Student: The target is the cell division protein FtsZ from Eubacteriales, possibly only one domain of it.
Target sequence: MGDIWAGQRNRPLRLLAVQLEKTRDNGTRNREFMGEELAGADILYLNSSAESYREVSELADWARQRGILVLWNPGRLKNARMLPTRGCVILQSELSAEDELEALRELFCTPSLTTTLDRETLVQTLQEASRARLAMVQASGSGKNRNLARSLACQGWQMPREGALVVSIGSSADCRLEEVVELWHGTVKRTGELDVLWGTAFNLEQSDTLRLVLMAVTPGMPNG
The binder is a 63-residue minibinder.
Starting design: MSEAEERLREFLERAPRFFEEYRELVRRLIEEGDYDALRAVNEFFKQQVRAMRFELAELLAEL
Every effect discussed here is computed from predicted structures and scored at the binding interface, not measured.

Student: Take the starting design as the parent, meaning the best design so far. What does the double mutant A40G/R50E do, with both substitutions in the binder's helix 2?

Tutor: Predicted binding is reduced. In the parent, binder A40 sits against target W184 and W198, while R50 rests on target L113. The mutant gives no reliable placement on the target, so its new contacts can't be read. Glycine offers less surface to the tryptophans and glutamate reverses the charge at 50, but the two effects can't be separated. The parent stays.

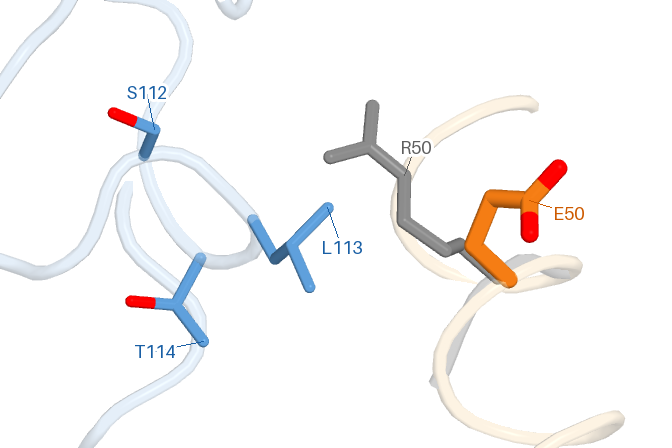
Binder R50E, with the variant laid onto the parent's pose, near target S112, L113 and T114 (old side chain gray, new one orange, target residues blue). Dashes in these pictures mark polar contacts in a single prediction; the text goes by what most predictions agree on, which may be fewer bonds.

Student: What about F44Y/Q48F, also in helix 2?

Tutor: Predicted binding is improved, and this mutant becomes the parent. F44 was buried against target I169, V180, W198 and T200. Y44 keeps V180 and T200, adds L177 and F202, and hydrogen-bonds to S171. At 48, glutamine's hydrogen bond to the backbone of A173 disappears, but phenylalanine still lies against F202. Binder F11 now touches A173 and F202 too, while E21 loses some contacts. Perhaps the site suits aromatic rings with a polar group at 44, though the shares of the two substitutions are unknown.

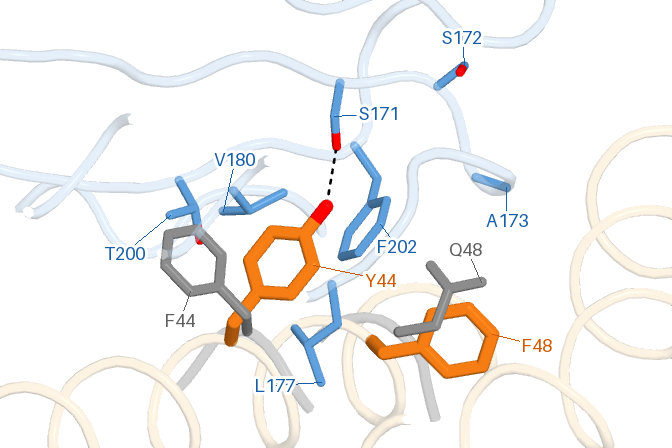
Binder F44Y and Q48F near target S171, S172, A173, L177, V180, T200 and F202.

Student: Now A51S on that parent. Alanine to serine looks small.

Tutor: Even so, the modelled interaction gets much weaker. A51, in helix 2, touches target T114 and F202, and its backbone hydrogen-bonds with that of L113. With S51 the model finds no dependable pose. Serine is only slightly larger and more polar, and the contacts don't explain so large a drop. The parent is unchanged.

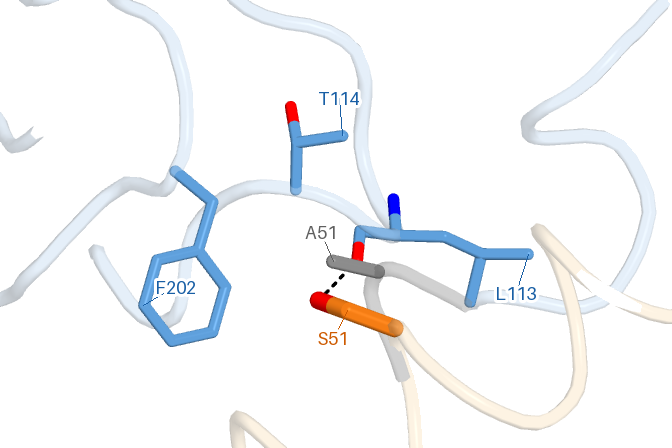
Binder A51S near target L113, T114 and F202.

Student: And D36N/Q47F, both in helix 2?

Tutor: This pair is computed to be strongly unfavorable. D36 only grazes target W184 and K189. Q47 does more: its side chain hydrogen-bonds to the backbone of L113 and T114 and lies against T114, T115, T116 and F202. The mutant's pose is too uncertain to interpret. Phenylalanine can't replace those side-chain hydrogen bonds, which may matter, but D36N changed as well. The parent stays.

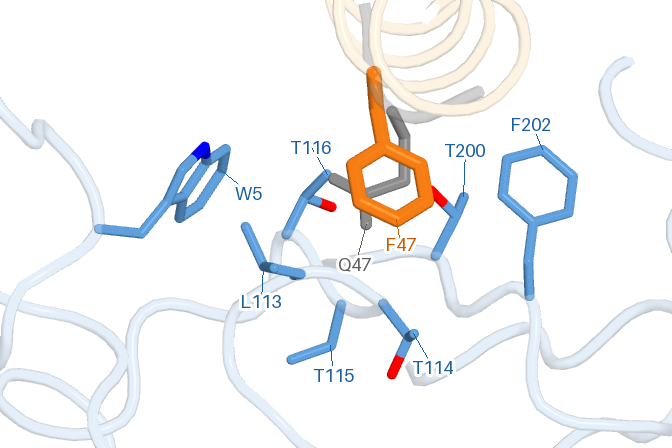
Binder Q47F near target W5, L113, T114, T115, T116, T200 and F202.

Student: Consider E21R/Y44F, one substitution in each helix.

Tutor: Predicted binding is sharply reduced. E21 hydrogen-bonds to the backbone of target L177; Y44 bonds to S171 and touches L177, V180, T200 and F202. No trustworthy pose remains for the mutant. The pair removes a negative charge near target R176 and also the tyrosine hydroxyl, so either could contribute. Neither is carried forward.

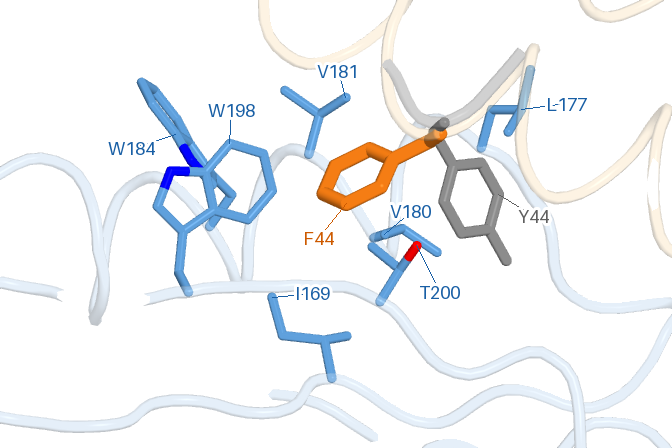
Binder Y44F near target I169, L177, V180, V181, W184, W198 and T200.

Student: What does Q47D/E55A do in helix 2?

Tutor: The modelled interaction gets stronger, and both substitutions enter the parent. Q47's hydrogen bonds to the backbone of L113 and T114 give way to new ones from D47, to target T200 and the backbone of A201. D47 also touches T115, T116, T200 and F202. Residue 55 has no steady target contact before or after. A short, charged side chain may suit this polar patch, but the pair was tested together, so D47 can't claim all the gain.

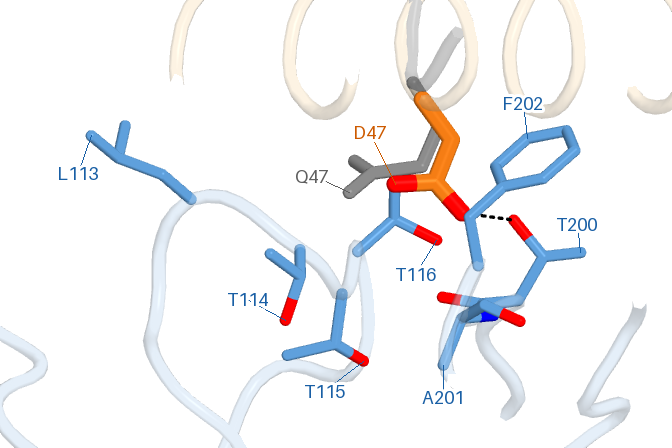
Binder Q47D near target L113, T114, T115, T116, T200, A201 and F202.

Student: Would A37L, near the start of helix 2, make use of more greasy surface?

Tutor: It is computed to be strongly unfavorable. A37 lightly meets target V181, W184 and H185; L37 presses more fully on the same three. Meanwhile, D47 loses its contact with T200. More contact at 37 therefore doesn't mean a better score. Perhaps the larger side chain is poorly accommodated here. The parent keeps A37.

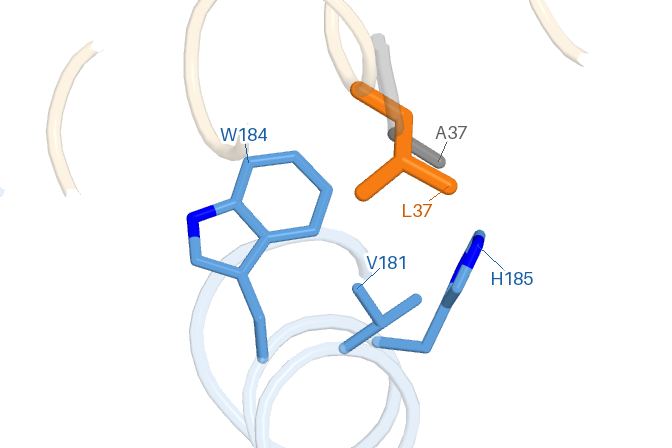
Binder A37L near target V181, W184 and H185.

Student: How about E43R/F54V, again in helix 2?

Tutor: Predicted binding is reduced. R43 keeps the contact with target W198, adds T116 and hydrogen-bonds to the backbone of W198. F54, however, touched P111, L113 and T114, and V54 reaches only L113. R50 also loses a hydrogen bond to the backbone of S112. The smaller side chain at 54 plausibly costs contact, though E43R may share the blame. The parent stands.

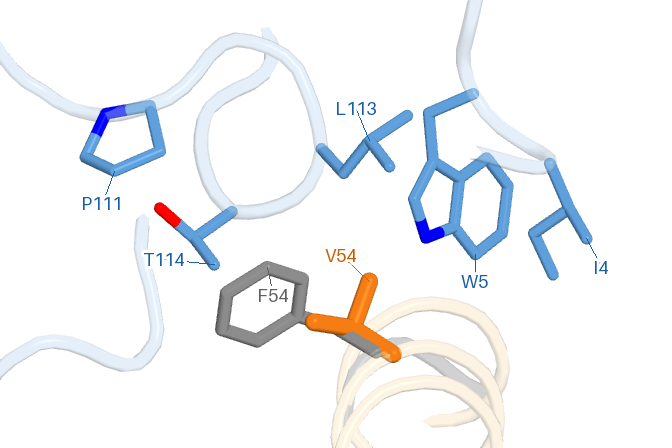
Binder F54V near target I4, W5, P111, L113 and T114.

Student: R14D/D36W next, with R14 in helix 1 and D36 in helix 2?

Tutor: The modelled interaction gets much weaker. R14 hydrogen-bonds to the backbone of target A173 and C175 and lies along A173 and D174. D14 keeps only D174, a residue of like charge, which probably doesn't help. Binder R17 picks up the backbone bonds to A173 and C175, yet the score still falls. W36 still touches W184, as D36 did, but the salt bridge from D34 to K189 is lost. The pair is dropped, its shares unresolved.

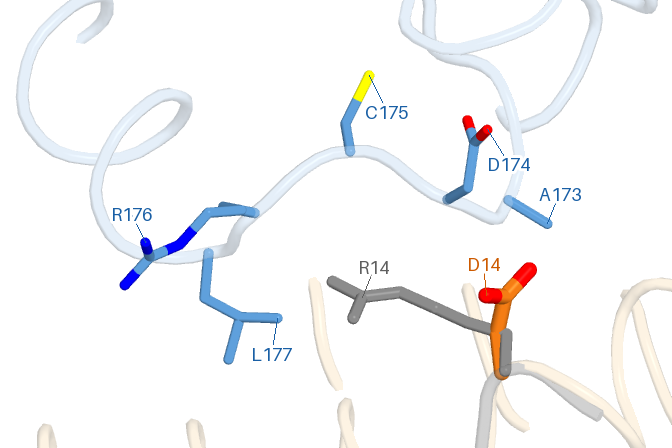
Binder R14D near target A173, D174, C175, R176 and L177.

Student: D36E keeps the charge. Does it matter?

Tutor: Predicted binding is essentially unchanged. D36 touches target W184, and E36 only skims W184 and K189. The charge is the same and the contact slight either way, which may be why little shifts. The parent retains D36.

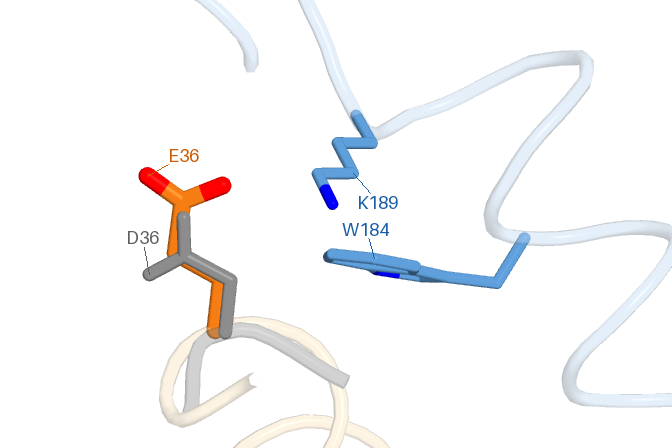
Binder D36E near target W184 and K189.

Student: And E10Y/F54Y, with one aromatic added and another made polar?

Tutor: Predicted binding drops heavily. E10, in helix 1, has no steady contact; Y10 touches target A173 and hydrogen-bonds to its backbone. But R14 loses its backbone bonds to A173 and C175, and R7 loses one to F202. At 54, tyrosine trades L113 and T114 for W5, keeping P111. Y10 may be displacing the arginines' contacts, but F54Y could matter too. The parent is kept.

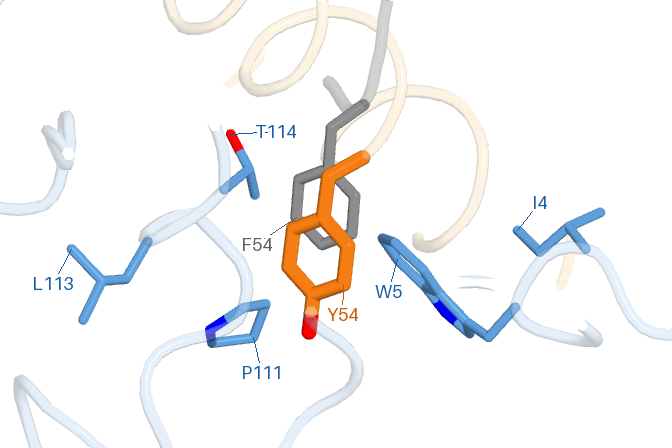
Binder F54Y near target I4, W5, P111, L113 and T114.

Student: What happens with D47P/R50E in helix 2?

Tutor: It is computed to be strongly unfavorable, with no usable pose. D47 had its hydrogen bonds to T200 and the backbone of A201; R50 bonded to the backbone of S112 and T115 and rested on L113. Proline tends to disrupt a helix, and glutamate reverses the charge at 50, so both are suspects. The parent remains.

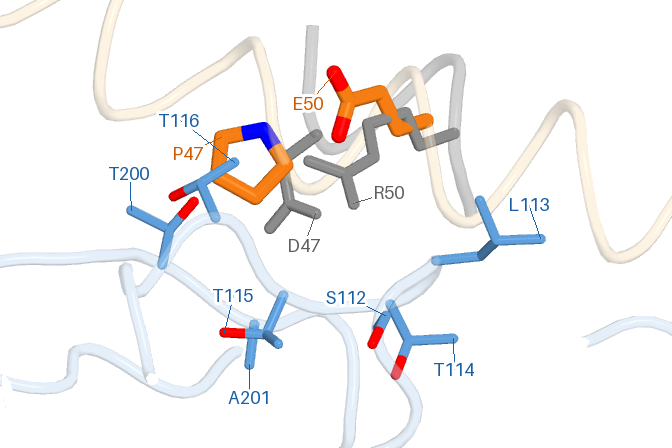
Binder D47P and R50E, with the variant laid onto the parent's pose, near target S112, L113, T114, T115, T116, T200 and A201.

Student: E13R in helix 1 flips a charge as well. What does it do?

Tutor: Predicted binding stays about level. Residue 13 has no steady target contact as glutamate or as arginine, which probably explains the indifference. E13 stays in the parent.

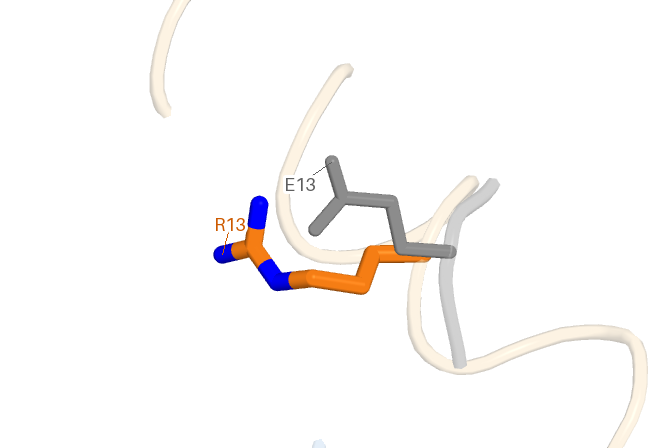
Binder E13R, with no target residue close enough to be drawn.

Student: Back to position 40, this time with A40F alone?

Tutor: Predicted binding is improved, and F40 joins the parent. A40 touched only target W184 and W198; F40 reaches those plus V180, V181 and T200. Some contacts go elsewhere: F18 with L177, D34's salt bridge with K189, and D47 with T200. The likely reason for the net gain is a large aromatic side chain covering a mostly hydrophobic patch.

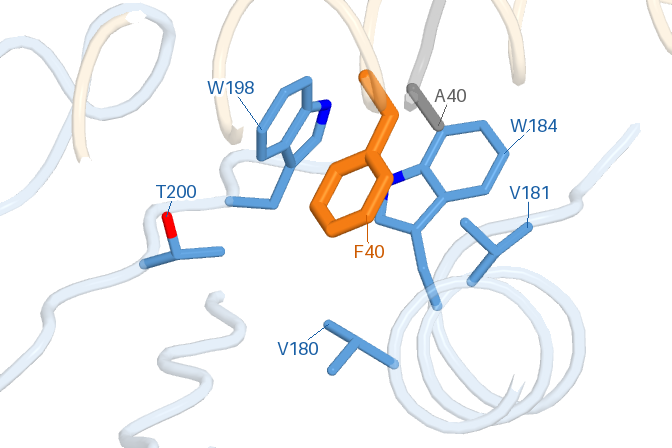
Binder A40F near target V180, V181, W184, W198 and T200.

Student: Does F48K, in helix 2, gain anything from a positive charge?

Tutor: The modelled interaction gets far weaker. K48 still touches target F202, and adds contact with A173 and a hydrogen bond to its backbone. E21 and D34 gain contacts too. But F11 loses A173 and F202, and R7 loses its bond to the backbone of F202. Replacing an aromatic ring with a charged chain beside F202 probably weakens the hydrophobic packing there. F48 stays.

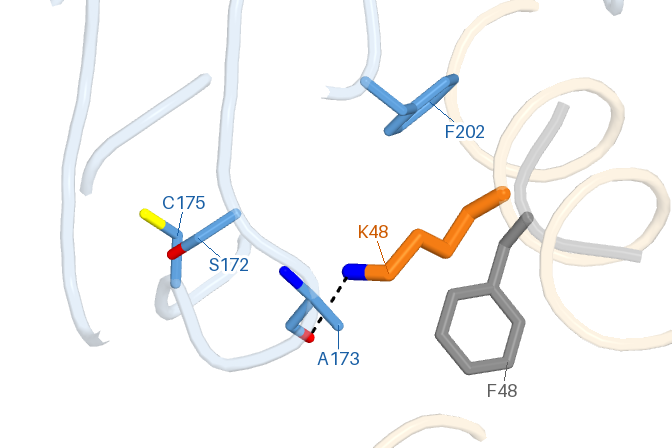
Binder F48K near target S172, A173, C175 and F202.

Student: And A51S, tried on the present parent?

Tutor: This time predicted binding is about unchanged. S51 touches target T114 as well as F202, and its backbone hydrogen-bonds with that of L113. D47 and R50 each gain a bond to the backbone of T115. The same substitution was strongly unfavorable in the earlier parent, so its effect depends on the surrounding sequence, in a way the contacts don't explain. A51 is kept.

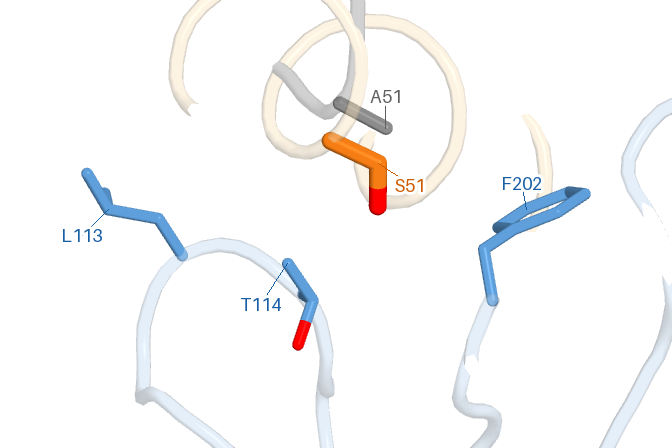
Binder A51S near target L113, T114 and F202.

Student: Which design is the overall best?

Tutor: The A40F mutant, which carries A40F, F44Y, Q47D, Q48F and E55A relative to the start. Its predicted binding is far better than the starting design's.
Final design: MSEAEERLREFLERAPRFFEEYRELVRRLIEEGDYDALRFVNEYFKDFVRAMRFALAELLAEL

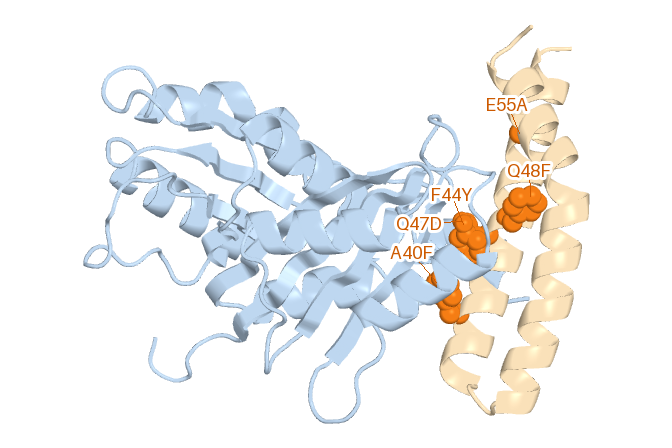
The whole final complex, target pale blue and binder pale orange, with the side chains that differ from the start as orange spheres.

Student: So what does this target want from a binder?

Tutor: The predictions favor an aromatic face on helix 2. Phenylalanine at 40 covers V180, V181, W184 and W198, and phenylalanine at 48 meets F202; single substitutions support both. Tyrosine at 44 also looks favorable, reaching S171 as well as hydrophobic neighbors, though it was only tested in pairs. Near T115 and F202, position 47 seems to want a small acidic side chain, not phenylalanine or proline, with the same caveat.

On helix 1, the model favors keeping R14 for the backbone of A173 and C175, and E21 for that of L177. On helix 2, it favors R50 and F54 near L113. Every change at these four came with another, so that advice is tentative.

Avoid leucine at 37 and lysine at 48, even though both add contacts. Positions 13 and 36 tolerate the single changes E13R and D36E, and serine at 51 is acceptable only in some backgrounds. Above all, judge a new contact by what the rest of the interface loses.